# Tuning a minibinder against a DUF2384 protein

The starting design was a helical minibinder of 64 residues, aimed at a DUF2384 domain-containing protein from Burkholderiales. Every structure and binding outcome here came from prediction, and none from measurement.

Target sequence: MRIFLSHVAGGGEVDPDAFTRIFRVDPADRISIIKSGVKPEAFGVIARHMDRTREQLGKTLGLSVTTIDRKQKAGENLSPEQSERVVAMAKLIGQVQAMVEESGDPEGFDAAHWLGRWLDEPLPALGGQRPADFMDTAEGRELVSRLLAMAQSGAYA

Starting binder: MSEIEKKVKEAKKNIFEVGMAMFNKPPSGAKKSKELREKFKEYVKKKEYEKAIEVFEEMKRYAQ

The predicted pose of the binder on its target:
Amino acid sequence: MRIFLSHVAGGGEVDPDAFTRIFRVDPADRISIIKSGVKPEAFGVIARHMDRTREQLGKTLGLSVTTIDRKQKAGENLSPEQSERVVAMAKLIGQVQAMVEESGDPEGFDAAHWLGRWLDEPLPALGGQRPADFMDTAEGRELVSRLLAMAQSGAYA
Amino acid sequence: MSEIEKKVKEAKKNIFEVGMAMFNKPPSGAKKSKELREKFKEYVKKKEYEKAIEVFEEMKRYAQ
């Protein structure tokens, strides 16, 4: 399934469900998207929705904005490694949207914008570090996803 | 729409963010957040709106 790529890469308004769909697709489909390579335009769309600069998002994900810009001009897809980082952010935004749908009224809630703010918040569970500090490695991204899930479920593993 | 129903509608819009703010508050903020969110949902389902708002106000106090 390539719903995320078509909605994000179109240059128009993002479908409100696009992030939730990336979060909910079968892992095999998400792996296929990553292996095929994501269009570089997705990076900028995500940054805009998070109300973050491209430089801020690049630092958070450990991605070179210069490299992304070059690939965008050249019409190249991101590498699988670069695509995994971009897809992981989209998936995390979708996780937040799903959490809001479970706990309250999602109407008017902007999951990407909220997550952009929350990633910069120092957390006691992280010893005062910010979730953004962990997003540049796959293990750190999994840790952040697990923290959100634990906060929502009320369980510490 | 009555005043209490307006308050419930507003609480529904804010409950996720308040619950996440509770997560940062010791002790057991995540557990308390889940407990109170579930109570809020049950009171709204039963149309016991004053009780639902009492729960939401407790969540806000905890999140401070």

On the binder's first helix, F16, E17, M20 and F23 lay along a largely hydrophobic target surface that included V96, M99, V100, F109, W114, W118 and A151. Binder K12 made a backbone hydrogen bond with target D105, and binder N24 bonded to target E121.

On the second helix, A30 and K34 rested against the target's A151, S153 and G154, while R37 and K41 hydrogen-bonded to the backbone of target Q152 and E102, respectively.

Each mutant was built from and compared with the reference, the best design up to that point. Mutations always name binder residues.

## 1. F23D

F23D weakened the modelled interaction. The phenylalanine, on the first helix, had covered target A151, and with aspartate there the binder could not be placed reliably. A short, charged side chain was probably a poor substitute for a ring on this nonpolar surface.

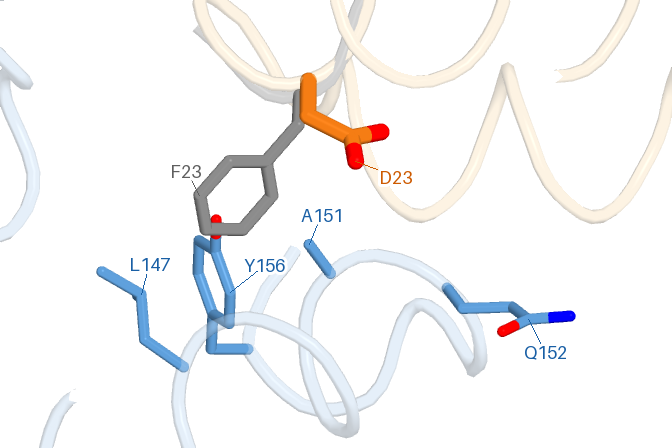
F23D near target L147, A151, Q152 and Y156, with the old side chain in gray, the new one in orange and target residues in blue. These views use one predicted model apiece and draw its polar contacts as dashes; only those that persist from model to model count as bonds in the text.

## 2. K12I, F23V and A30L

Together, K12I, F23V and A30L gave a weaker modelled interaction. No dependable binding geometry emerged. Valine may have been too short to reach target A151 as F23 had, and leucine too large for A30's place against target A151 and G154. K12's bond to target D105 had used only backbone atoms. The individual effects could not be separated.

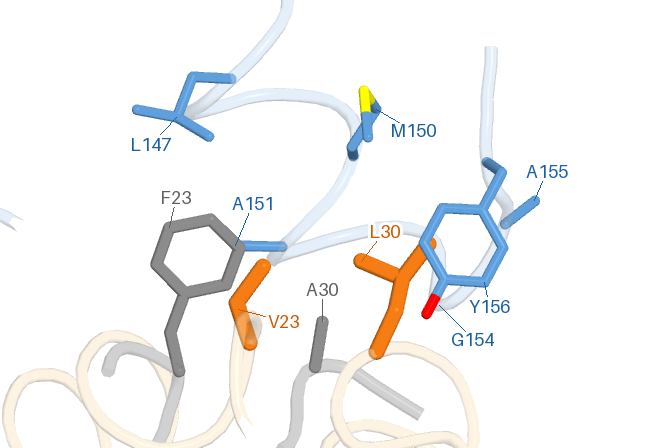
A30L and F23V beside target L147, A151, G154 and Y156.

## 3. N24S

With N24S, the modelled interaction stayed about the same, and the starting design remained the reference. Serine gave up the first helix's hydrogen bond to target E121 and only grazed target L123 and P124. That bond apparently contributed little, as is common where water competes for polar groups.

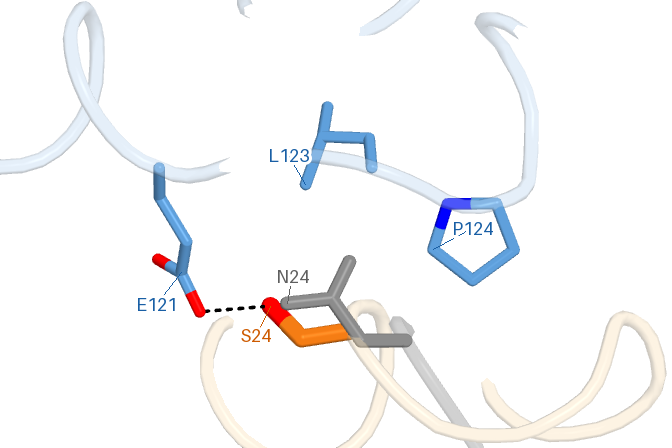
N24S with target E121, L123 and P124.

## 4. F16R, K34R and R37K

The modelled interaction became far weaker with F16R, K34R and R37K, and the binder's position was left uncertain. F16 had nestled among target V96, M99, V100, F109 and W114, where burying an arginine's charge would be costly. That was a likely cause, although the other mutations also altered residues touching the target, at Q152, S153 and G154.

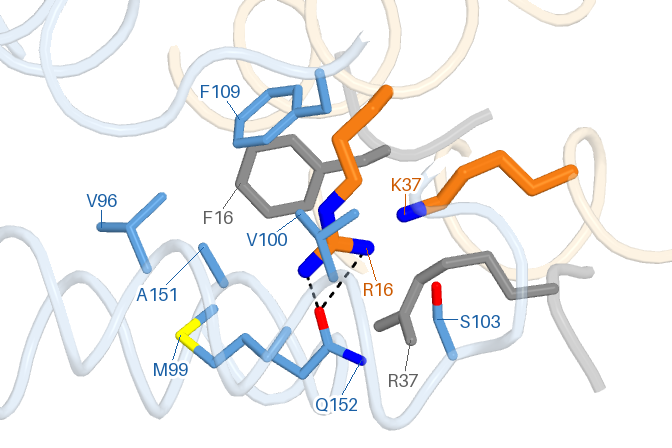
F16R and R37K among target V96, M99, V100, F109 and Q152.

## 5. K31L

K31L made the modelled interaction weaker. This second-helix lysine had only brushed target G154, yet the leucine mutant had no well-defined placement. So slight a contact did not explain the loss.

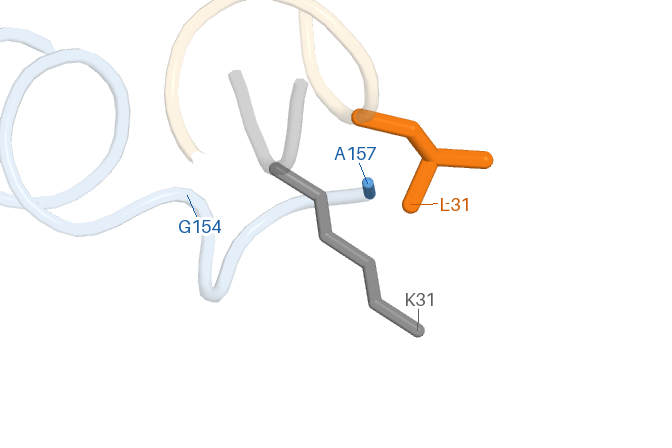
K31L near target G154 and A157.

## 6. K13Q, F16Y and K31R

Combining K13Q, F16Y and K31R weakened the modelled interaction and left the docking unresolved. K13 and K31 had only skimmed target D105 and G154, respectively. Tyrosine kept F16's ring but added a hydroxyl, which may have lacked a partner in the hydrophobic patch. No single mutation could be blamed.

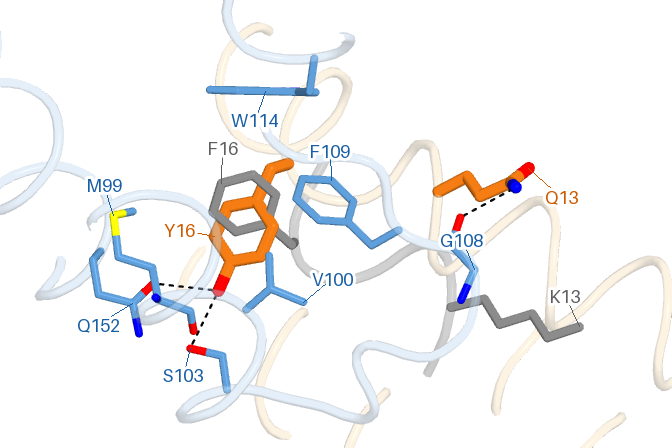
F16Y and K13Q near target M99, V100, F109 and W114.

## 7. S2T, K12D and K41H

S2T, K12D and K41H strengthened the modelled interaction, and this mutant became the reference. On the first helix, D12 kept the backbone pairing with target D105, added a hydrogen bond to that residue's backbone and settled against target G104 and D105. On the second, H41 bonded to the backbone of target S103 instead of E102. Position 2, in a loop, still made no lasting contact.

Binder K13 now leaned on target D105, and F16 and R37 reached target S103, though R37 lost its packing against target Q152. Shorter polar side chains may have let the binder sit closer to this stretch of backbone, but the gain belonged to the mutations as a group.

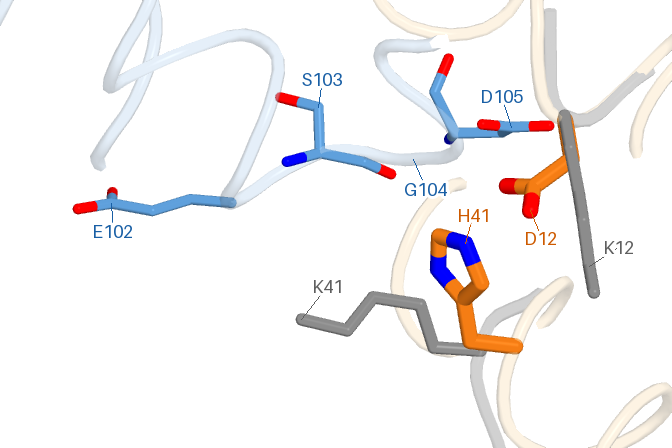
K12D and K41H along target E102, S103, G104 and D105.

## 8. Y43H

Y43H left the modelled interaction essentially unchanged and was not kept. Neither side chain at this second-helix position engaged the target steadily. Binder A30 lost contact with target G154, at no evident cost.

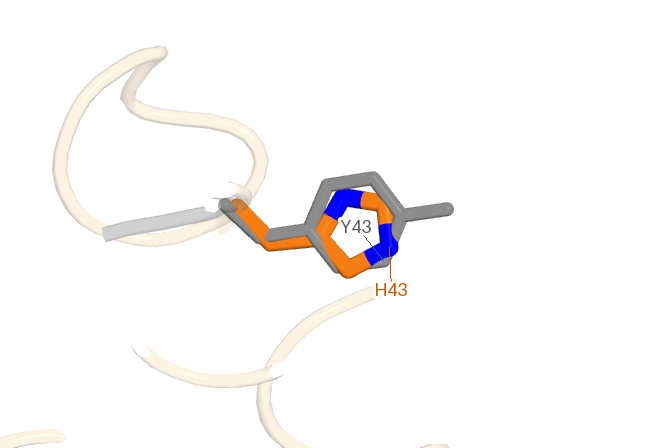
Y43H, with no target residue close enough to be drawn.

## 9. E17F

A much weaker modelled interaction followed from E17F. The first-helix glutamate had lain against target F109 and W114, whereas the mutant had no trustworthy bound arrangement. Aromatic neighbors did not guarantee room for another ring. Glutamate's slim, flexible chain may have fitted along them while leaving its charge in water.

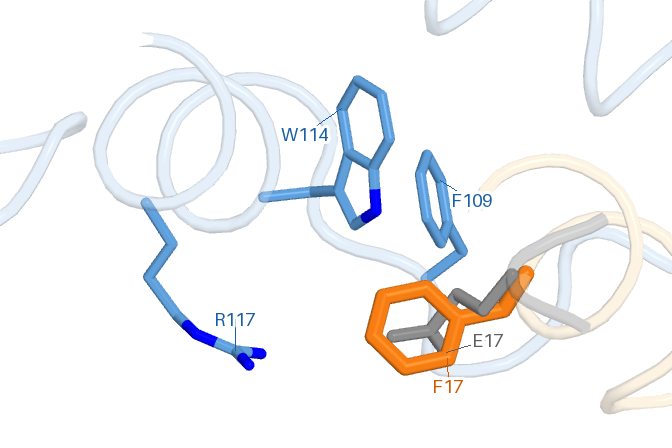
E17F beside target F109, W114 and R117.

## 10. A30D

A30D sharply weakened the modelled interaction. Alanine's methyl group had sat against target A151 and G154, and with aspartate the complex could not be modelled with confidence. Small residues let two chains approach closely, so the gap probably had little room for a larger, charged group.

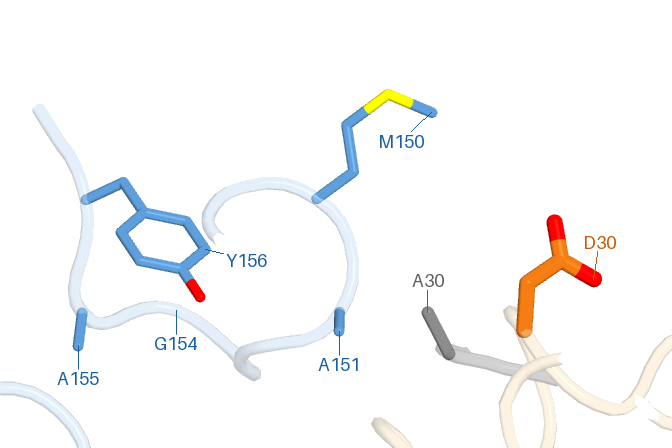
A30D facing target M150, A151, G154 and Y156.

## 11. K13R, F23R and R37F

With K13R, F23R and R37F, the modelled interaction was far weaker and the placement unreliable. In the reference, F23 touched target L147, A151 and Y156, a nonpolar setting that presumably suited arginine no better than aspartate. Phenylalanine at 37 could not donate arginine's hydrogen bond to the target Q152 backbone. Either change, or the altered side chain beside target D105 at position 13, could have contributed.

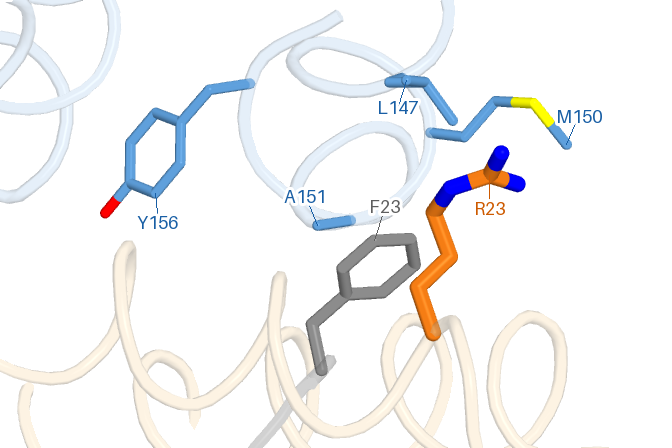
F23R near target L147, M150, A151 and Y156.

## 12. H41Y

H41Y left the modelled interaction much weaker, with no convincing docked structure. Histidine had bonded to the backbone of target S103. Tyrosine can also donate a hydrogen bond, but its hydroxyl lies farther out on a larger ring, which may have spoiled the fit.

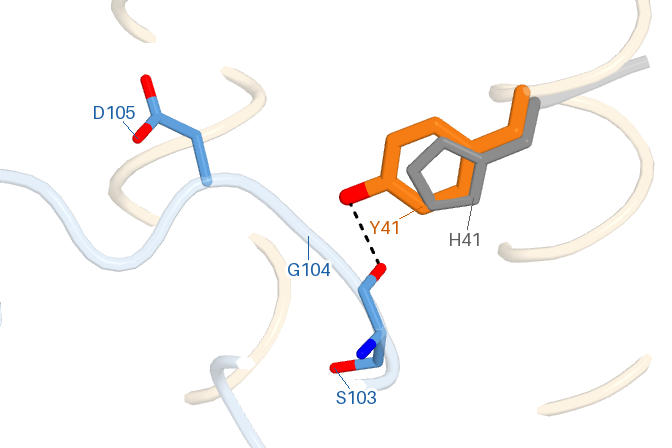
H41Y next to target S103, G104 and D105.

## 13. V55A

The modelled interaction grew far stronger with V55A, making this mutant the new reference. Position 55, on the third helix, had no steady target contact before or after. Elsewhere, binder P26 met target P124 and binder S28 met target Y156, while binder A30 parted from target G154. The smaller side chain may have let the binder's helices settle differently, but the contacts did not establish a mechanism.

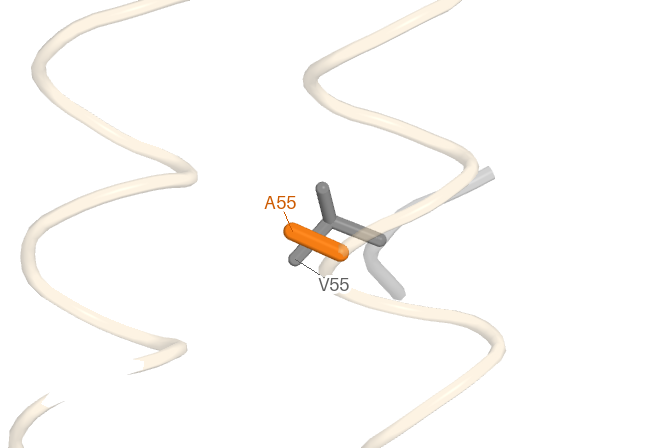
V55A, with no target residue near enough to be shown.

## 14. K31R

K31R alone greatly weakened the modelled interaction. Arginine kept lysine's faint contact with target G154 and also grazed target Y156 and A157, while binder S28 lost its contact with target Y156. The charge was unchanged, and leucine had also fared worse here, suggesting a preference for lysine itself that the contacts did not explain.

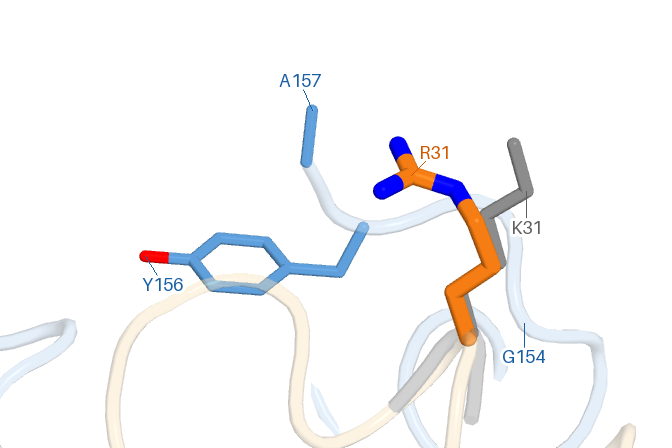
K31R beside target G154, Y156 and A157.

## 15. P26Q

P26Q produced a stronger modelled interaction and became the reference. The proline, in the loop between the first two helices, had touched target P124, whereas glutamine made no persistent contact. Binder P27 instead met target P124 and A125, and F23 reached target A125, although S28 left target Y156. Removing proline's backbone constraint may have allowed its neighbors to fit better.

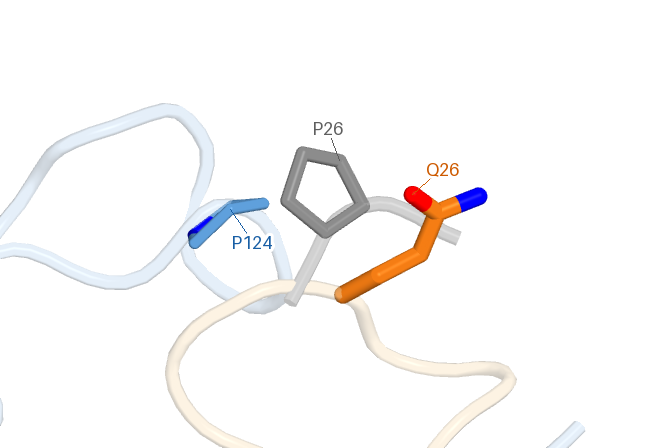
P26Q near target P124.

## 16. K13H, N24W and A30Y

K13H, N24W and A30Y made the modelled interaction far weaker, and no reliable complex emerged. In the reference, K13 formed a salt bridge with target E107, N24 bonded to target W118 and lay against target E121 and L123, and A30 touched target A151. A mostly neutral histidine would be unlikely to keep the salt bridge, and both large rings may have crowded the interface. Their separate shares were unknown.

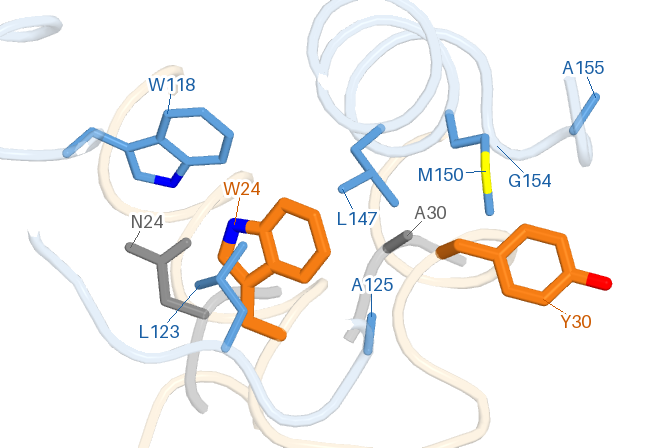
N24W and A30Y among target W118, L123, A125, M150 and G154.

## What the target wants from a binder

The best design was mutant 15, carrying S2T, K12D, P26Q, K41H and V55A. Its interface was confidently predicted, and its modelled interaction was far stronger than that of the starting design.

Final binder: MTEIEKKVKEADKNIFEVGMAMFNKQPSGAKKSKELREKFHEYVKKKEYEKAIEAFEEMKRYAQ

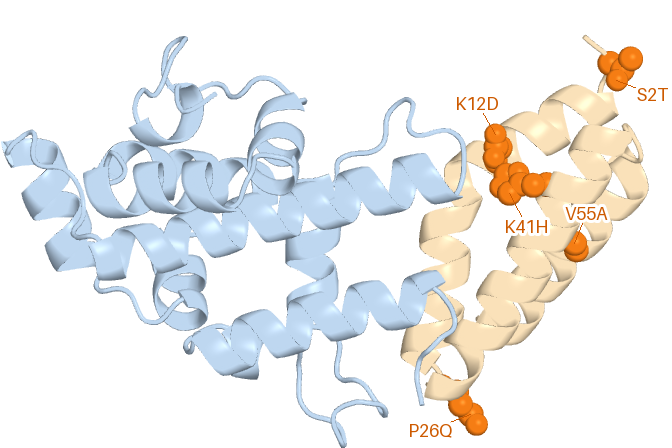
The whole final complex, with the target in pale blue, the binder in pale orange and side chains that differ from the start as orange spheres.

The predictions favor a hydrophobic center on the binder's first helix: F16 against target V96, M99, V100, F109 and W114; M20, which was never varied, against target W114, W118 and A151; and F23 against target A125, L147, A151 and Y156. They also favor glutamate over a ring at position 17, and a small alanine at 30.

Around that center, the preferred design used polar side chains. D12 and H41, introduced together, bonded to the backbone of target D105 and S103, R37 bonded to that of target Q152, and K13 paired with target E107. Position 24 tolerated serine in the starting design. Alanine at 55 and glutamine at 26 improved predicted binding without steady contacts of their own, with P27 ending up against target P124, A125 and Y156.

The predictions argue against charge at 23 or 30, phenylalanine at 17, tyrosine at 41, and leucine or arginine at 31. Replacing F16 or R37, or putting a bulky hydrophobic residue at 30, also looks unfavorable, though those mutations were tested only in combination.